An exposed strand edge lined with both charged and hydrophobic side chains asks a binder to do several things at once: satisfy backbone hydrogen bonds, cover nonpolar surface and accommodate charges that are comfortable in water. That is the problem posed by this site on the cyanophage outer membrane protein-like beta-barrel domain-containing protein from an unclassified Synechococcus. The structures and binding effects described here are plausible, but all are computed rather than measured.

The target sequence, possibly one domain of the protein: MEAGEFDFTPLLTVEGHVGFDDNLEIPEKHIAADFLIGGEFAWGLGNAKQFSLSAFVGPALVRGGAEHFYGEIHAEDHSEEEHEAHPTRSRVDFKAYLEANYKHSDRLSLQAYWNPYLVTSDELEFHAEENEWEKFESKGIKNELGAKVKYAFGDGDVDFGLGDSVSDLIDGAYVSVDHRQGWGVDGVFIGNYTDPRLGVGFNYGETSFQVEAGPRYYTPGSYASDLDSRTDFAGEIIISRPVNEDIEFFAHWKVVYSWDKTEGWGRGYQHHVGTGITYKL

The starting minibinder, 89 residues long: GLTMRALLDDKGVFVDVNLDEIRKYLNDDEIKNMLRPLVKYAKDNGIKYVEIKIESDADDLDEFVRELQLAIEADRDGDDGDPEVVIRQ

Backbone model:
Amino acid sequence: MEAGEFDFTPLLTVEGHVGFDDNLEIPEKHIAADFLIGGEFAWGLGNAKQFSLSAFVGPALVRGGAEHFYGEIHAEDHSEEEHEAHPTRSRVDFKAYLEANYKHSDRLSLQAYWNPYLVTSDELEFHAEENEWEKFESKGIKNELGAKVKYAFGDGDVDFGLGDSVSDLIDGAYVSVDHRQGWGVDGVFIGNYTDPRLGVGFNYGETSFQVEAGPRYYTPGSYASDLDSRTDFAGEIIISRPVNEDIEFFAHWKVVYSWDKTEGWGRGYQHHVGTGITYKL
Amino acid sequence: GLTMRALLDDKGVFVDVNLDEIRKYLNDDEIKNMLRPLVKYAKDNGIKYVEIKIESDADDLDEFVRELQLAIEADRDGDDGDPEVVIRQ
């Protein structure tokens, strides 16, 4: 893209996904369908530099734990309150995704992102021994913010993909560092993670693959401030393929493995798998 | 285990009841008395729909549902503020 060149692509994304969070003290699961409308702006800055901005918003049809829906900020044990995380009934939440990407060169990109999520319902749980309903105030906006840097080592001109959204193919080997912080619906800090990863992107025919993995360093949030930080293993596979000139198929699989169980932390796997299409309007 | 749970949003009040589990703690009159305030909550907040899903292997499930329906009907004011209440098995 040449200096001063500007492009806007209006987009519609439809995605179905499932999550299994067996690395919690009380395992959770969810299923969801997202219907997001938005677009991508791209702006050429000269000298192979480019800025892009992606923004999407829409409903999410969800069943299961809303706060684990994104799966990126891992819920820690809330043992001081002794509450169980339970699947909820089907509901319609709303989500948005805003991402800025700066391509500094063919080898280096910087990304910042914001994933707000509106939970539309509260929950009540009946405590039979106390003969009373307890209200969990879940309704409100949860926010996740983050930044990612990628550095490509490959021989070719490798474009960098975008994390949890529709993304371009990345060819060749790279390293990345991704940092994400979360705030719950009450505005309370719910923790963060930092992921240094090694990855590779490549094409096979028209199908694009991106695979990355590395450690995940968790810092617990305010509800579990007495827990120590933990290191997990995190990995991701992203697949994309044009169906035609207007439609791109995508799929992704995110995995986290937690092996070191300190009191208050769960152990096991987290799997988040999604697939869908992006339609150019 | 989990006995009863409710989801509260603008579109409705959605209640799940594990009858077999809650009966370990409460008799049927007590169970119904804990469910009636959820219907009142809906009315007081302008929510027009309440759904109560009751799961049980008990032979008397139909009778329990019938008695709950009668208790909820007795609480109705008969005006347009009363929510629609659907009880499912």

At the outset, the binder's first strand pairs its M4, A6 and L8 backbones with target F126, L124 and D122. Binder D16 and E51 form salt bridges with target R89, while the binder's helices lean against target F126 and W133. Each candidate is made from the best design so far, called the parent.

## Candidate 1: N18D

With N18D, in the binder's second strand, predicted affinity rises. Neither asparagine nor aspartate holds a steady target contact, so the effect seems indirect. The binder shifts, gaining a salt bridge from its R5 to target E123 and packing against E125, while giving up some packing on L124 and F126. N18D is carried forward.

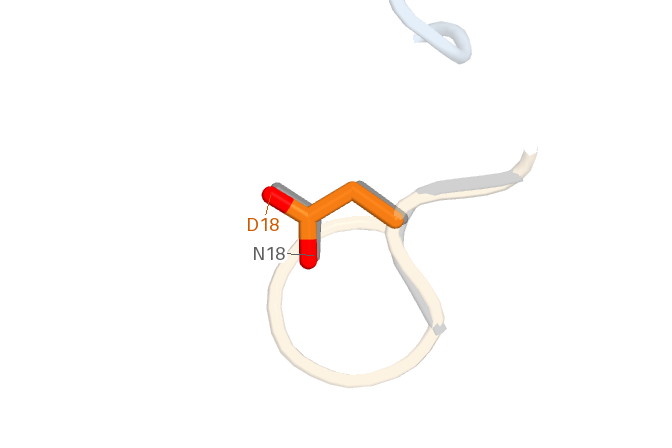
N18D, with the old binder laid onto the new pose, has its old side chain in gray and its new one in orange; target residues, blue in close-ups, are too distant to appear. Each close-up shows one of several predicted models, with close polar atoms joined by dashes; the discussion ignores those that don't recur across predictions.

## Candidate 2: T3Q, E21F, P37A

Together, T3Q, E21F and P37A are predicted to boost binding. Binder residue 3 leaves target E125 and F126 to make backbone hydrogen bonds with E84 and H86, so the first strand now pairs with two target segments. In the first helix, F21 lies against target E84, A85 and H86, where glutamate had no steady contact. In the second, A37 touches target N131, whereas proline touched F126.

Replacing an acid near target E84 with a broad ring makes chemical sense, but the credit cannot be divided. This becomes the parent.

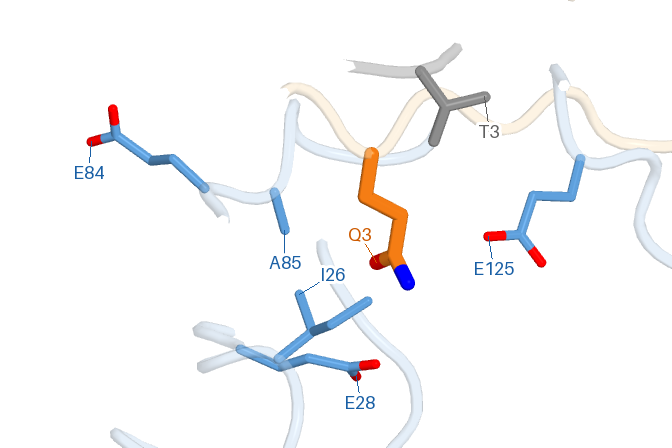
T3Q is shown among target I26, E28, E84, A85 and E125, with the old binder laid onto the new pose.

## Candidate 3: G1N, V13A

G1N and V13A leave computed binding about level. At the binder's tip, N1 keeps the backbone pairing with target E84 and touches H83, but loses bonds to E81 and E82. In the second strand, the shorter A13 hardly reaches target L124. The parent stays.

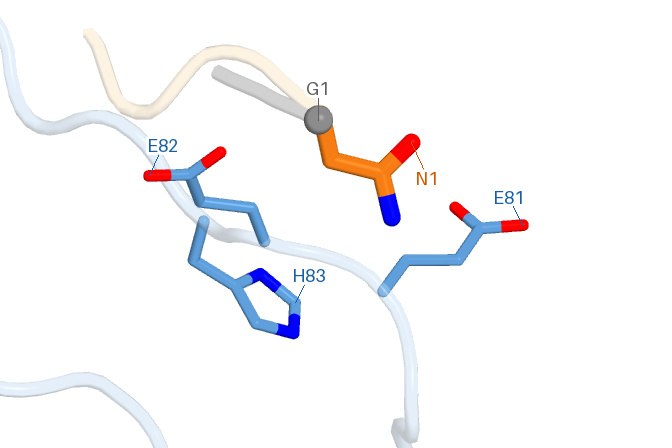
G1N is shown beside target E81, E82 and H83.

## Candidate 4: L35F

Predicted affinity falls with L35F. Neither residue at this second-helix position contacts the target steadily, yet binder D18 loses its packing against target H86. The larger ring may disturb the binder's own packing, and it is not kept.

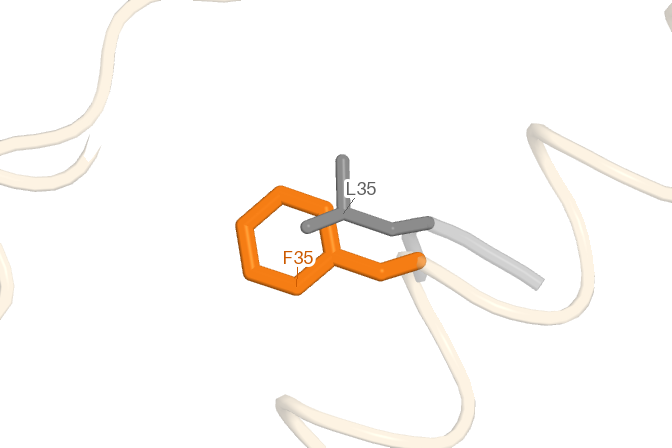
L35F is shown with no target residue near enough to draw.

## Candidate 5: L2F, M4L

Computed binding goes up with L2F and M4L, both in the first strand. Binder L2 only grazed target E84 and H86, whereas F2 rests on F126. Binder L4 retains methionine's backbone bond to target F126 and its contact with H86, but trades side-chain packing on F126 for W133.

Each of these two target aromatics thus has its own hydrophobic partner on the strand, which may outweigh the packing lost elsewhere on target E84 and A85. The pair enters the parent.

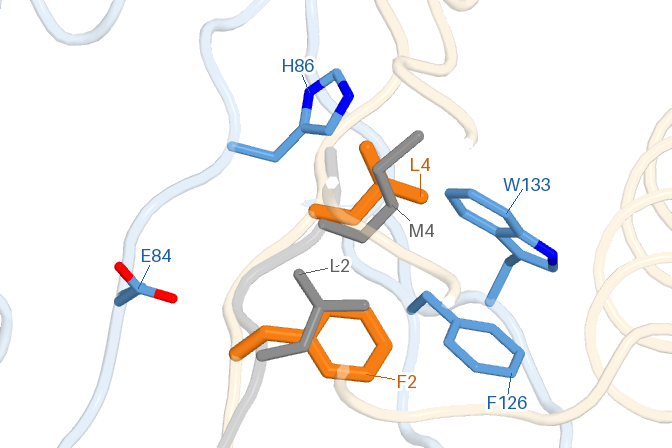
M4L and L2F are shown with target E84, H86, F126 and W133.

## Candidate 6: L4Y

L4Y is predicted to diminish binding sharply. Tyrosine keeps the backbone bond to target F126 and the H86 contact but loses W133, and binder G1 comes unpaired from target E82 and E84. A space that takes methionine or leucine probably cannot fit a rigid, polar-tipped ring. Leucine stays.

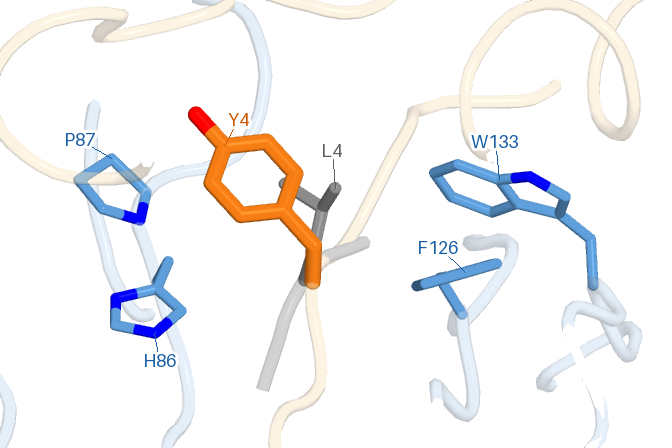
L4Y is shown among target H86, P87, F126 and W133.

## Candidate 7: L8Q

L8Q is predicted to be harmless, though no improvement. Glutamine preserves the first strand's backbone bond to target D122 while losing leucine's packing on D122, L124 and K135. Binder A6 picks up contact with target L124, perhaps compensating. The parent is unchanged.

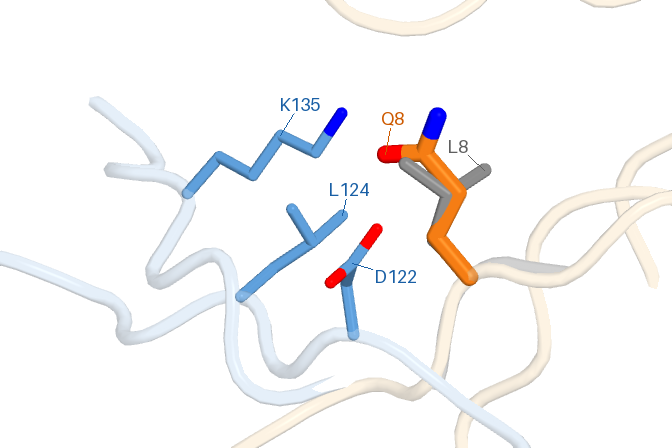
L8Q is shown beside target D122, L124 and K135.

## Candidate 8: L8M

The predicted effect of L8M is neutral. Methionine keeps the backbone bond to target D122 and still covers L124 and K135. Taken with glutamine, this suggests that the backbone matters more here than the exact side chain. L8 remains.

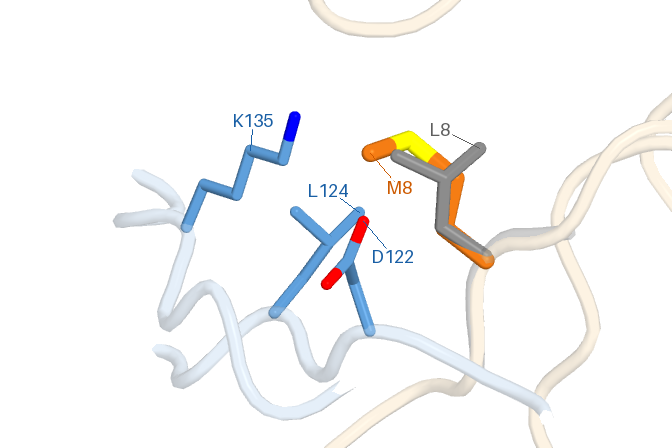
L8M is shown with target D122, L124 and K135.

## Candidate 9: L4Y, Y25E, E51V

Combining L4Y, Y25E and E51V sends computed binding far down. Binder Y4 again loses target W133, E25 in the first helix lacks tyrosine's hydrogen bond to target E84, and V51 in the third strand cannot form the salt bridge to target R89. Since L4Y alone brings a large drop, the cost of the others is unclear. None is kept.

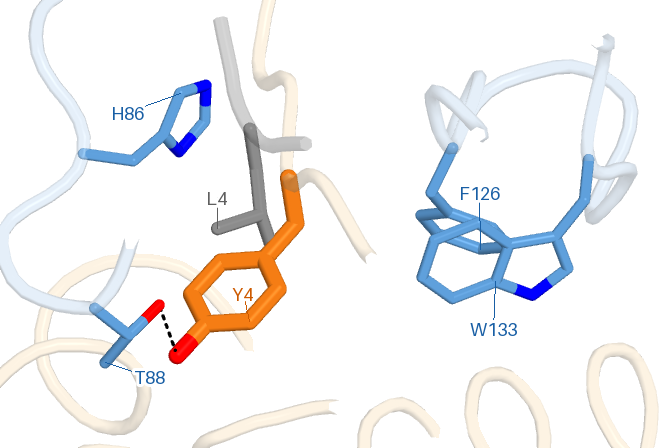
L4Y is shown with target H86, T88, F126 and W133.

## Candidate 10: D9Q, E51P

D9Q with E51P is predicted to be very harmful. In the parent, D9 just brushes target T120 and S121, and E51 pairs with target R89. The candidate cannot be placed reliably, so its contacts are unknown. Proline removes both a charge and a backbone hydrogen-bond donor and might disrupt the third strand. The parent stands.

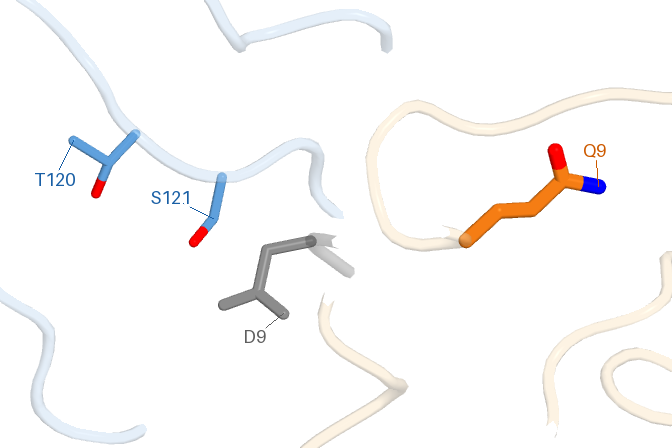
D9Q is shown near target T120 and S121, with the candidate laid onto the parent's pose.

## Candidate 11: A6S, V17A

Predicted affinity falls steeply with A6S and V17A. Binder S6 keeps its backbone bond to target L124 and adds contact with W133, while A17 loses valine's faint touch on target H86. Binder G1 slips from target E82 and E84 to E81 and H83. A hydroxyl in nonpolar surroundings or a loosened second strand could be responsible, and both mutations are dropped.

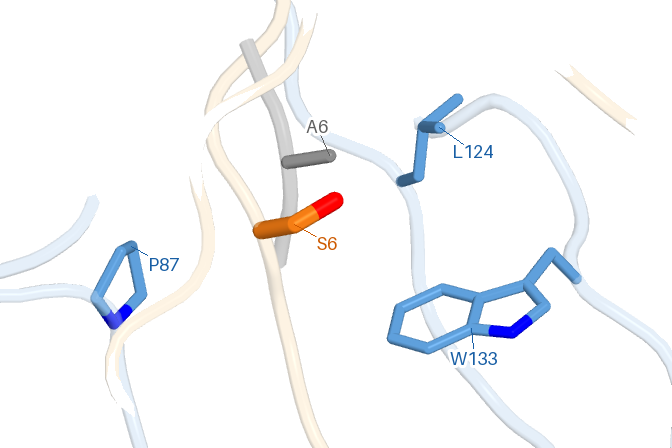
A6S is shown among target P87, L124 and W133.

## Candidate 12: R5Q, V15A, Y41V

For R5Q, V15A and Y41V, the predicted effect is strongly negative. Binder R5's salt bridges to target E123 and E125 give way to a hydrogen bond with E125 and contact with H86. Binder A15 loses valine's marginal contacts, and V41, in the second helix, meets target W133 where tyrosine covered L124. The whole binder shifts. Lost charge pairing plausibly contributes, and the parent is retained.

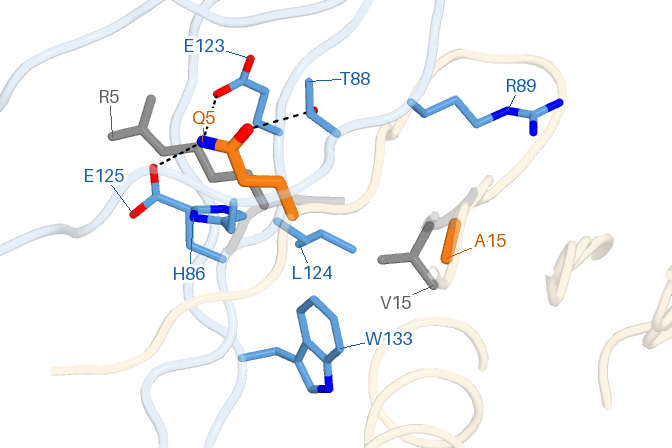
R5Q and V15A are shown with target H86, R89, E123, E125, W133 and their neighbours.

## Candidate 13: A6K

A6K alone is predicted to diminish binding greatly. Alanine's backbone bond to target L124 disappears, lysine finds no steady partner, and the binder moves, losing its G1 pairing and F2 packing. The middle of the paired strand apparently has no room for a long, charged side chain. Alanine stays.

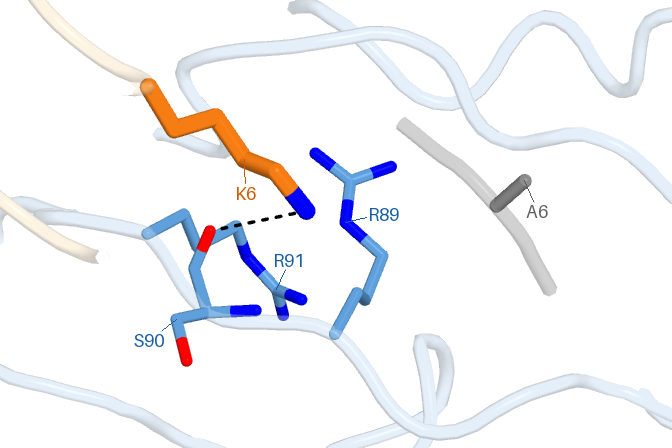
A6K is shown near target R89, S90 and R91, with the old binder laid onto the new pose.

## Candidate 14: L26F, L38S, E51Y

Computed binding goes down heavily with L26F, L38S and E51Y. The binder's loop residue 26 loses its light touch on target F126, and Y51 forfeits the salt bridge to target R89. Binder S38 still meets target W133, though serine presumably covers an indole less well than leucine. The losses cannot be separated, and the set is discarded.

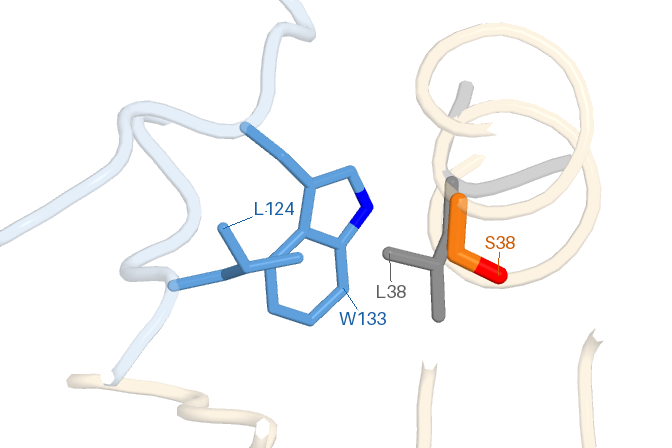
L38S is shown beside target L124 and W133.

## Candidate 15: V15L, F21Y

V15L and F21Y have a negative predicted effect. Binder L15 reaches target W133 more fully than valine, but Y21 loses target A85 while keeping E84 and H86. The salt bridge from binder K24 to target E84 also breaks. Either enlargement might unsettle a close fit, and neither is kept.

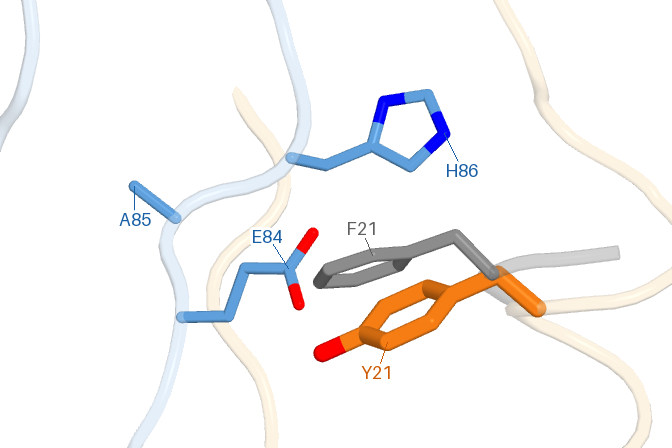
F21Y is shown against target E84, A85 and H86.

## Candidate 16: L8E, L26V

With L8E and L26V, predicted affinity falls. Binder E8 keeps its backbone bond and gains a salt bridge to target K135, but binder residues 26 and 2 both lose touch with target F126. The new ion pair may not repay the lost hydrophobic contact. The parent stays.

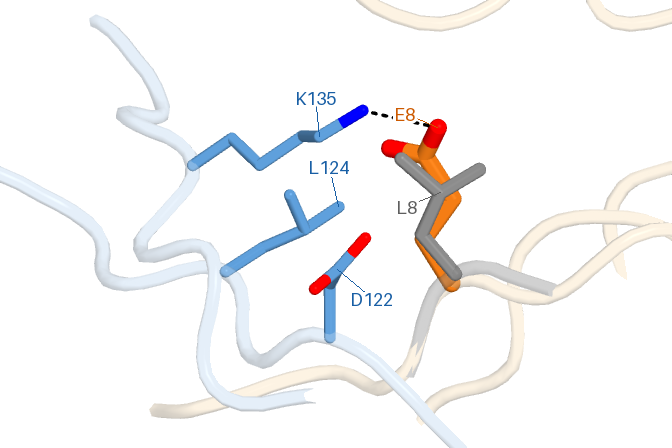
L8E is shown with target D122, L124 and K135.

## Candidate 17: R5N, L8R, Y41V

R5N, L8R and Y41V are predicted to be severely harmful. Binder N5 turns to target H86, abandoning the salt bridges to E123 and E125. Binder R8 pairs with target D122 but brings positive charge close to K135, and binder V41 scarcely reaches target L124. Both candidates that replace R5 also carry Y41V, so the blame remains shared. None is carried forward.

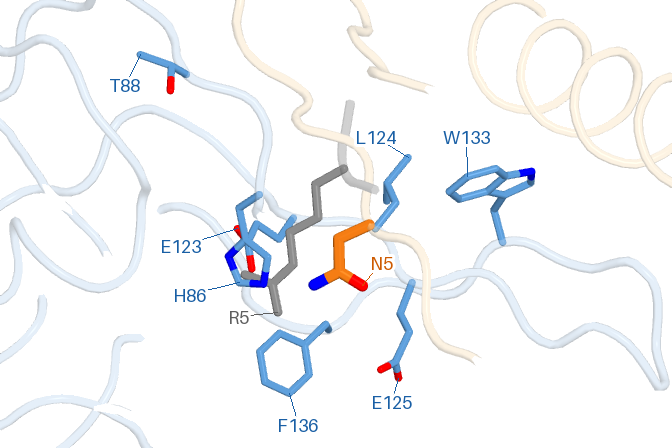
R5N is shown with target H86, E123, L124, E125 and their neighbours.

## The resulting design

The best design is candidate 5, carrying L2F, T3Q, M4L, N18D, E21F and P37A. Its predicted binding is far better than the starting design's, and its interface is modelled with confidence.

Its sequence: GFQLRALLDDKGVFVDVDLDFIRKYLNDDEIKNMLRALVKYAKDNGIKYVEIKIESDADDLDEFVRELQLAIEADRDGDDGDPEVVIRQ

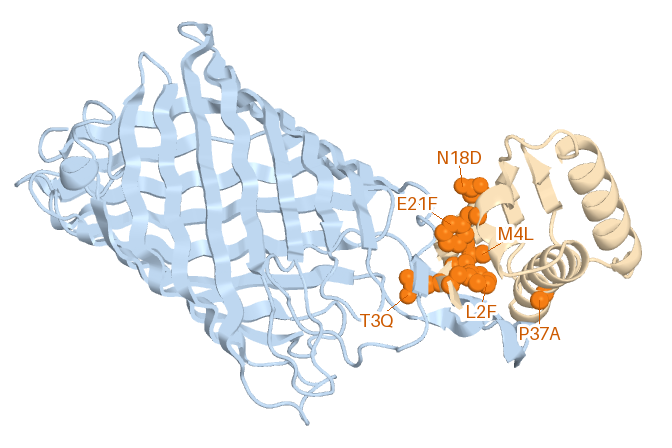
The final complex shows the target in pale blue and the binder in pale orange, with side chains that differ from the start as orange spheres.

## What this target asks of a binder

The predictions favor a first strand paired with two target segments: binder residues 1 and 3 with target E82, E84 and H86, and residues 4, 6 and 8 with F126, L124 and D122. Along it they favor an aromatic at 2 together with leucine at 4, a small alanine at 6, and arginine at 5 facing target E123 and E125. Position 8 accepts leucine, methionine or glutamine.

Around that strand, the favored design puts F21 against target E84 to H86, hydrophobic M34 and L38 on target W133, Y41 on target L124, and acids at 16 and 51 beside target R89, though none of these is tested alone. Aspartate at binder position 18 is predicted to help by itself.

The predictions argue most directly against tyrosine at 4, lysine at 6 and phenylalanine at 35. They also disfavor every combination that removes the binder's R5 or E51, and a new salt bridge at position 8 rescues neither candidate that carries one.